Minibinder design against a putative single-stranded DNA binding protein from Caulacanthus

The binder covered a patch of this Caulacanthus protein where a helix lay beside strands and loops rich in arginine and lysine. No experimental measurements were used, so all structures and binding effects here are computational predictions.

Target sequence: MNVFIVTCKIISQPRLLRYKKKPLTTVIVLLYNNKTDKPLYHVTASARGKLGAELFHLYKQGDLVIVEGTIEIKKEKIYLNSSYPKNVKTINLKIITIHPTHHILEFKT

Starting binder, 68 residues: DRRLERIERRARRAARALKRRGVRDVREMAVEVLYGLLERMEEDVSQEEARRIQRIARRIAEEVLRAQ

Here is the predicted structure of the unmutated complex.
């Protein structure tokens, strides 16, 4: 299992879905490339369970976050223009932990 | 709406149970309440309904923690 820690910007509103009847929250994130010049990538990131509820509730478009997670490559069939599907590889970031860089760490209760 | 009333009752019960267990942070309580509500709902919900449930969880958490 290859675990990565990356800085991301959330560029979509979190969306609530289901995976195997459990809550799953997805966002699109912009990955910052700290090790190479380019390019920056847009990837779908997902969080399940309570972390999914946390992502859905506490984070919003525009937030800069640090994510610990795994990269998954999924093959998808796309029926573009006809009867023969095209296989497309997509990158999904499965979130293990998420840490804010600013907003959430500033509040006191 | 009767469905929303059931959701609110369940949220209050969960929030009070969390308060008894020592949860005092509104954001932490709201996340736990939201998760519990979503976990019990096995059917798909629209993004609009999910956001409504999210707002209920936050409101109830604030309400329960404000009460003495």

The binder's second and third helices, with the loop between them, faced the target's helix (K50 to L58) and the neighbouring stretch from P14 to P23. Every change was made to the binder, and each trial built on the current lead, initially the starting design.

Trial 1. The R27V/Y35Q/Q54Y variant was predicted to bind far worse than the current lead. Binder R27 had rested on target L58 and F107, Y35 on P23, G49, K50 and A53, and Q54 had hydrogen-bonded to H57. No reliable pose emerged, and the three changes could not be separated.

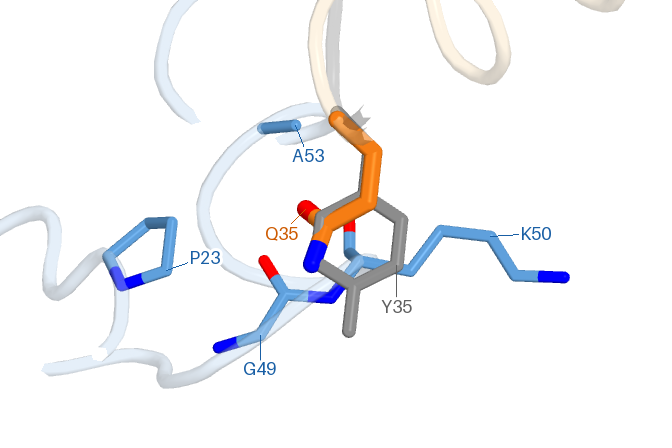
Y35Q laid onto the earlier pose near target P23, G49, K50 and A53, with the old side chain gray, the new one orange and the target blue. Dashes in these pictures mark polar contacts in a single prediction; the description keeps to bonds found in a majority of the models.

Trial 2. Given E32Y/M41E, the variant was expected to fall short of the current lead, and its placement was uncertain. Binder E32 had formed a salt bridge with target K50, which tyrosine cannot make. Loop residue M41 had hydrogen-bonded to target R18 through its backbone.

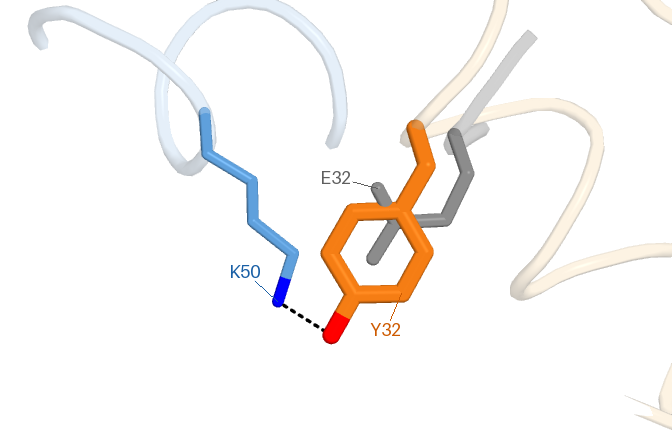
E32Y beside target K50.

Trial 3. Once A50V was made, the predicted grip was far looser, with no dependable pose. Binder A50, on the third helix, had sat against target L16 and F56. Valine branches close to the backbone, which may have crowded this spot or strained the helix.

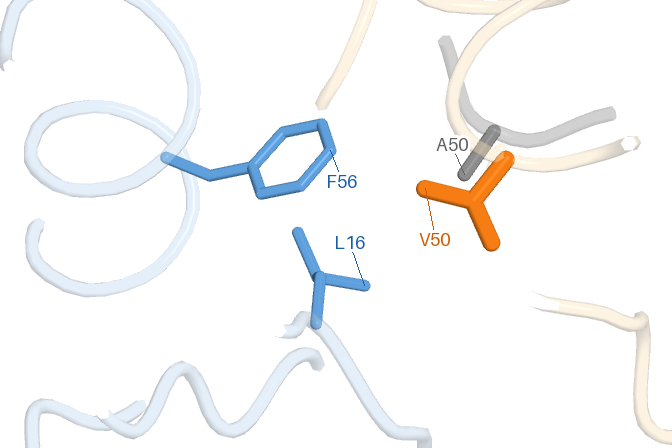
A50V beside target L16 and F56.

Trial 4. R24E/E32M/M41L was predicted to bind worse and could not be placed with confidence. Binder R24 had no steady target contact. As in trial 2, E32 lost the charge that paired with target K50, a plausible cause, although M41 also changed both times.

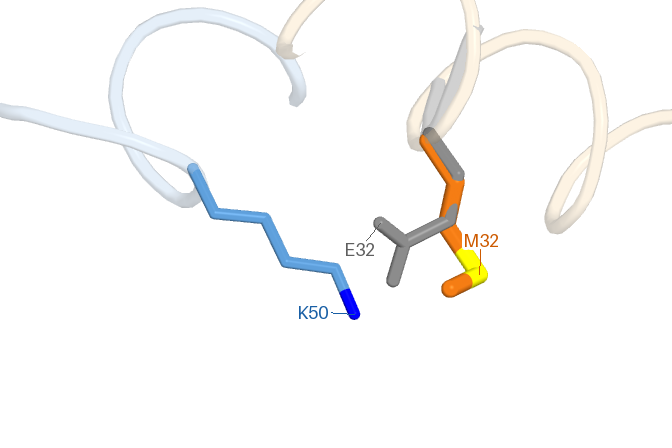
E32M beside target K50.

Trial 5. With V26L/E39L/M41E, the variant was expected to fall far short of the current lead. Binder E39 had formed a salt bridge with target K22, M41 had bonded to target R18, and V26 had no steady contact. Without a credible pose, the cause remained open.

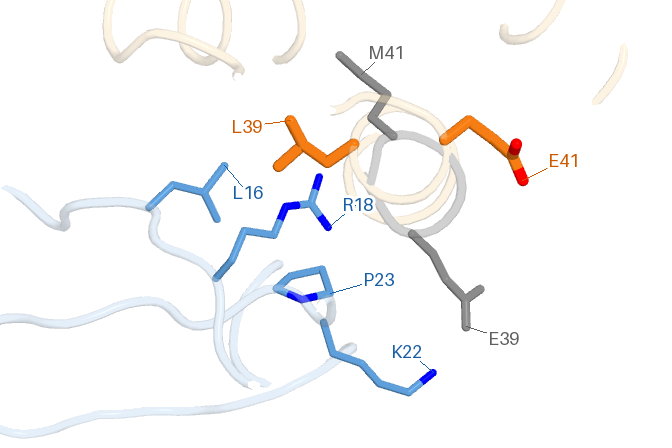
E39L and M41E laid onto the earlier pose near target L16, R18, K22 and P23.

Trial 6. After D1S/E39L/D44E, the modelled grip was tighter, and this variant became the current lead. Binder L39 only grazed target R18, K22 and P23, so the K22 salt bridge appeared dispensable. E44 packed on target R18, which the shorter aspartate had scarcely reached, and binder E43 gained a backbone hydrogen bond to it. S1 made no steady contact. Better engagement of R18 may explain the gain, but no change was isolated.

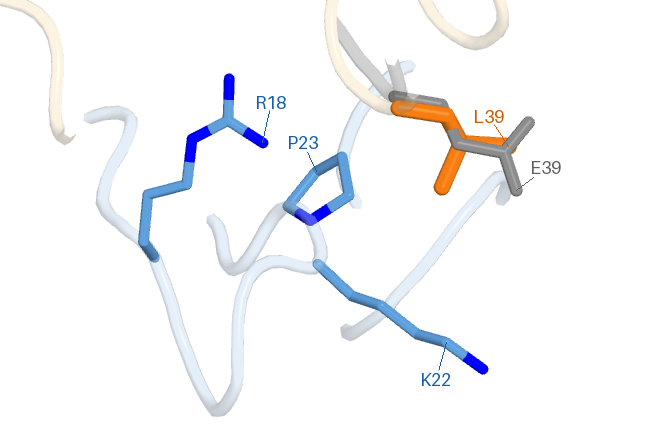
E39L beside target R18, K22 and P23.

Trial 7. The R51G variant was predicted to bind worse. Binder R51 had lain against target F56, whereas glycine hardly touched it, and binder Q47 stopped packing on target L16. Glycine probably both uncovered the aromatic ring and loosened the third helix.

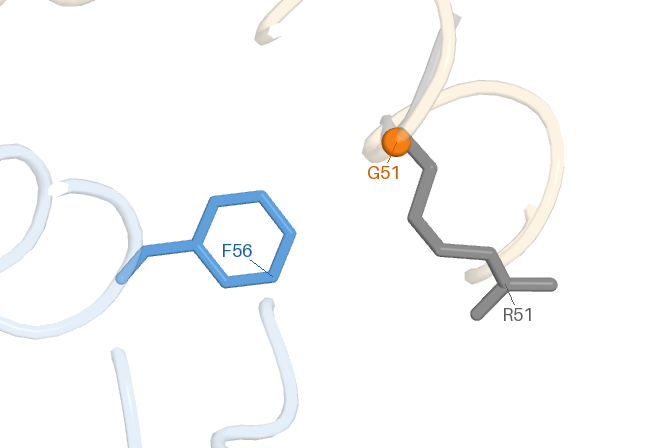
R51G beside target F56.

Trial 8. Given A30S/M41S/A50N, expected binding fell far below the current lead's, with no trustworthy pose. Binder A30 had packed on target H57, and A50 on L16 and F56. Polar groups may have suited these close contacts poorly, though M41S could also have contributed.

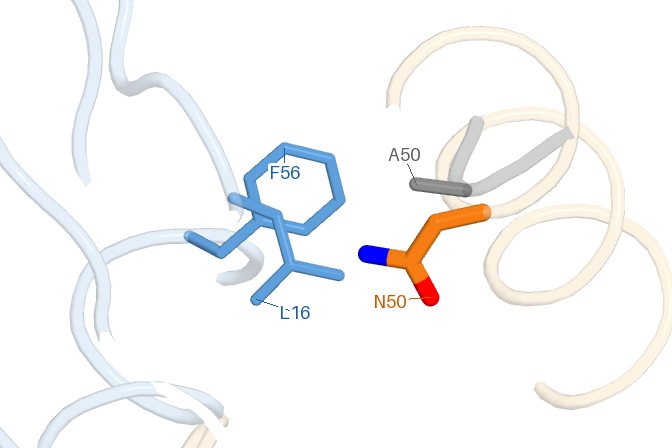
A50N laid onto the earlier pose near target L16 and F56.

Trial 9. Once A50L was made, the predicted grip was looser. Leucine still packed on target L16 and F56, but binder Q47 lost its packing on target L16, and binder R58 on target H57. The extra bulk probably displaced the third helix. Leucine cost less than valine had in the earlier lead, suggesting that shape mattered as well as size.

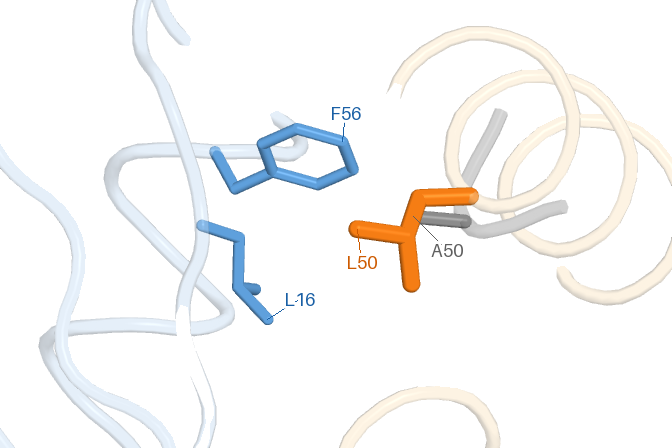
A50L beside target L16 and F56.

Trial 10. L34Y/E44R/V45P was predicted to bind far worse, and its pose was unresolved. Binder L34 had packed on target A53 and H57, E44 on R18, and V45 had brushed L16. A bulky ring, a positive charge next to target R18 and a proline in the loop were all possible causes.

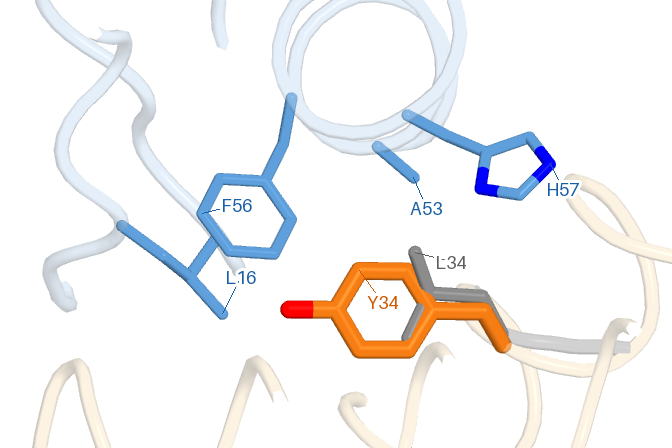
L34Y laid onto the earlier pose near target L16, A53, F56 and H57.

Trial 11. With Q47Y, the variant was expected to fall far short of the current lead and had no reliable pose. Binder Q47 had packed on target R15 and L16 and hydrogen-bonded to the L16 backbone. An amide suits an exposed strand edge, and tyrosine probably could not reproduce that geometry.

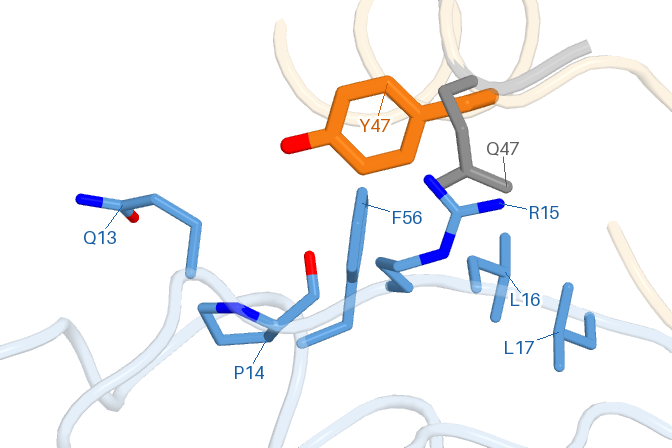
Q47Y laid onto the earlier pose near target Q13 to L17 and F56.

Trial 12. After I7L/M41E, the predicted grip was tighter, and the variant became the current lead. Binder position 7, on the first helix, had no steady target contact before or after, and E41 kept the backbone hydrogen bond to target R18. The contacts did not explain the gain. An acid near this basic patch may have helped, but M41E had also appeared in trials 2 and 5 and was never tested alone.

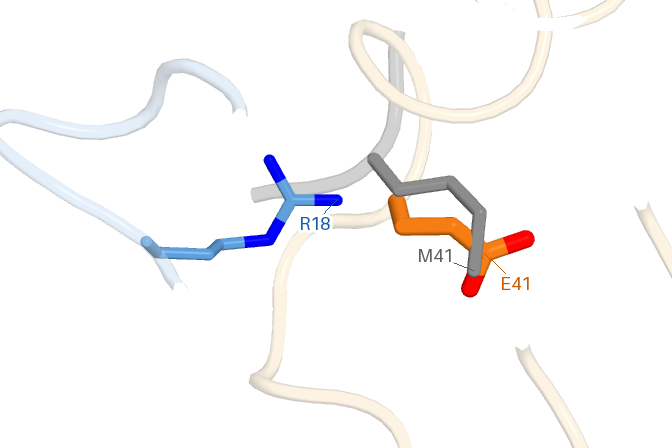
M41E beside target R18.

Trial 13. The R27L/A30L/L34K variant was predicted to bind far worse, without a convincing pose. Binder R27 had packed on target L58, A30 on H57, and L34 on A53 and H57. Extra bulk at 30 or a partly buried charge at 34 could have disrupted the packing between helices.

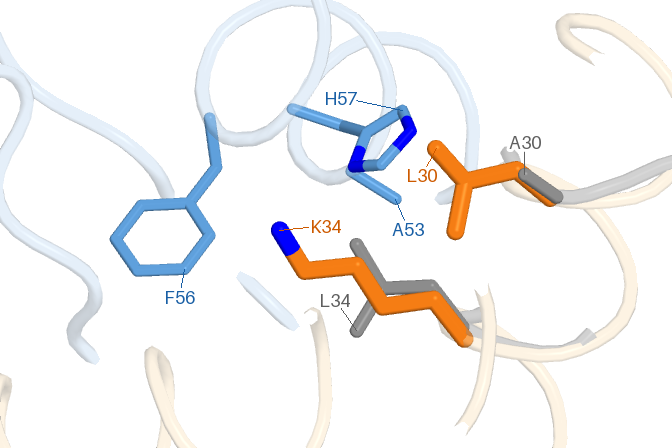
L34K and A30L laid onto the earlier pose near target A53, F56 and H57.

Trial 14. Given L38E/Q47Y, expected binding was far below the current lead's, and placement was uncertain. Binder L38 had packed on target L16 and P23, nonpolar partners for a glutamate, and bonded to R18 through its backbone. Q47Y alone had already been very costly, so the effect of L38E could not be judged.

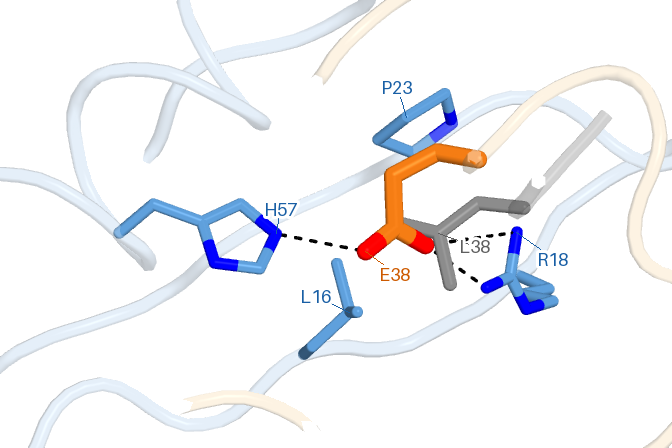
L38E beside target L16, R18, P23 and H57.

Trial 15. Once Q54S was made, the modelled grip was far tighter, and this variant became the current lead. Binder Q54 had packed on target F56 and H57 and hydrogen-bonded to H57. Serine gave up the H57 packing but kept the other contacts, and binder R58 gained its own hydrogen bond to target H57. The smaller side chain probably let the third helix settle more favorably.

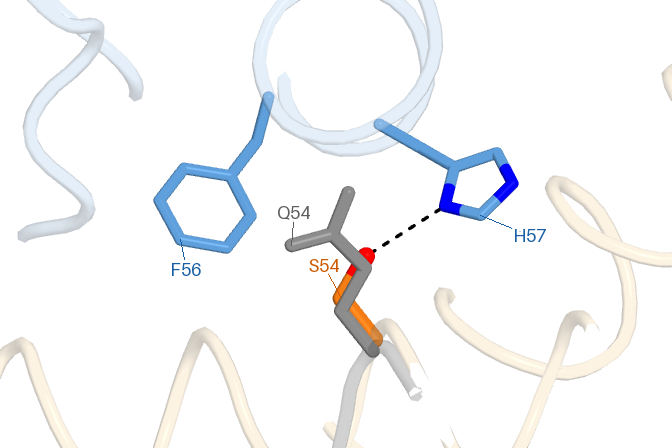
Q54S beside target F56 and H57.

Trial 16. R27Y was predicted to bind about the same and was not carried forward. Tyrosine kept arginine's packing on target L58 and also reached target L105. The added contact brought no clear benefit, suggesting that this position had some latitude.

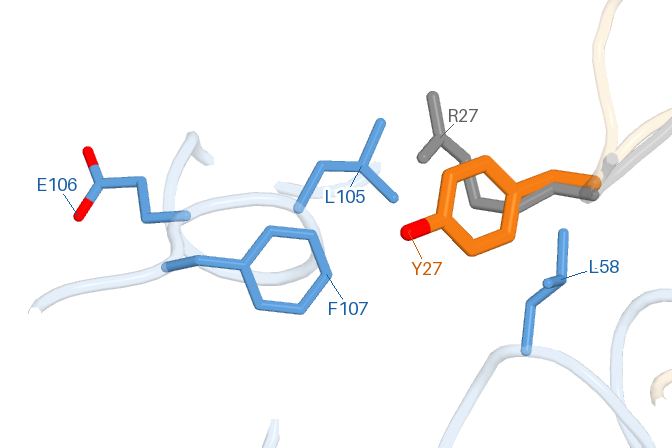
R27Y beside target L58, L105, E106 and F107.

Trial 17. With R27A/A30L/E43D, the variant was expected to fall far short of the current lead, with no dependable pose. Binder R27 had packed on target L58 and A30 on H57, while E43 by then only grazed R18. A30L was shared with trial 13, hinting at limited room beside target H57, but R27 changed both times too.

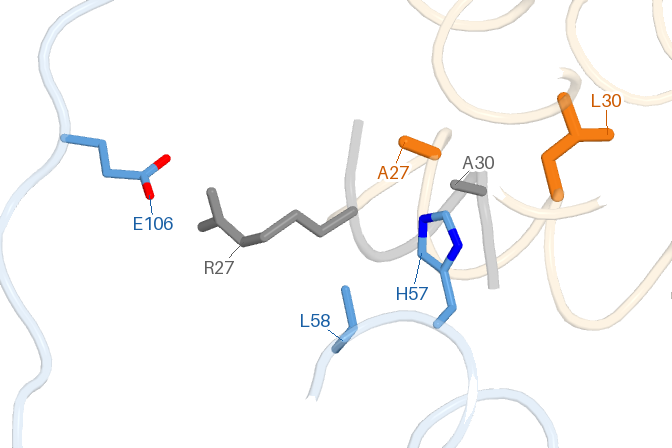
R27A and A30L laid onto the earlier pose near target H57, L58 and E106.

Trial 18. After E41D/S54T, the predicted grip was far looser. Binder D41 lost the backbone hydrogen bond to target R18. T54 packed on target H57 instead of F56, and neither it nor binder R58 hydrogen-bonded to H57 any longer. Binder V26 and R58 newly touched target F107, suggesting a shifted pose. Either change could have been responsible.

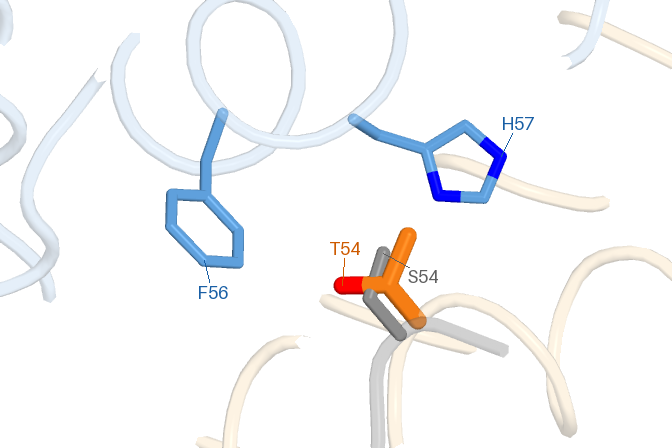
S54T beside target F56 and H57.

The best design overall came from trial 15 and carried D1S/I7L/E39L/M41E/D44E/Q54S. It had a confidently modelled interface and was predicted to bind far better than the starting design.

Final binder: SRRLERLERRARRAARALKRRGVRDVREMAVEVLYGLLLREEEEVSQEEARRISRIARRIAEEVLRAQ

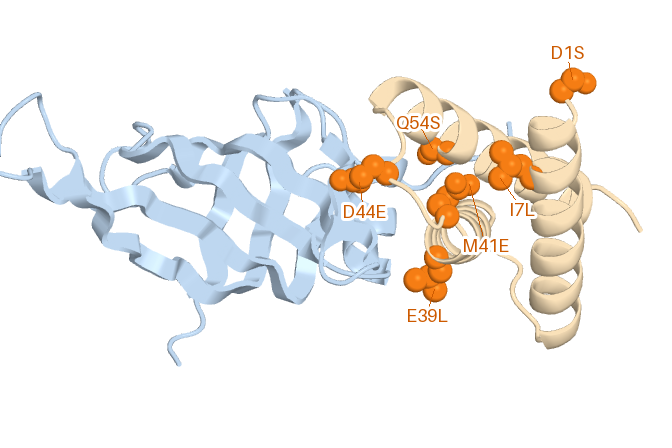
The final complex, with the target pale blue, the binder pale orange and side chains that differ from the start as orange spheres.

The predictions favored a close fit of the binder's third helix against target L16, F56 and H57. Single changes supported glutamine at binder position 47 for the strand backbone, alanine at 50, a substantial side chain such as arginine at 51, and a small hydrogen-bonding serine at 54, with binder R58 also bonding to target H57.

On the second helix, the favored design kept binder A30, V31, L34, Y35 and L38 as a largely nonpolar face, with E32 opposite target K50 and arginine or tyrosine at 27. Its loop met target R18 through glutamates at 41 and 44. Apart from position 27, these preferences rested on combined changes or modelled contacts alone.

The predictions argued most clearly against tyrosine at binder position 47, valine or leucine at 50, and glycine at 51. Less certainly, they disfavored enlarging A30, replacing L34, removing the charge at 32, and putting threonine or tyrosine at 54.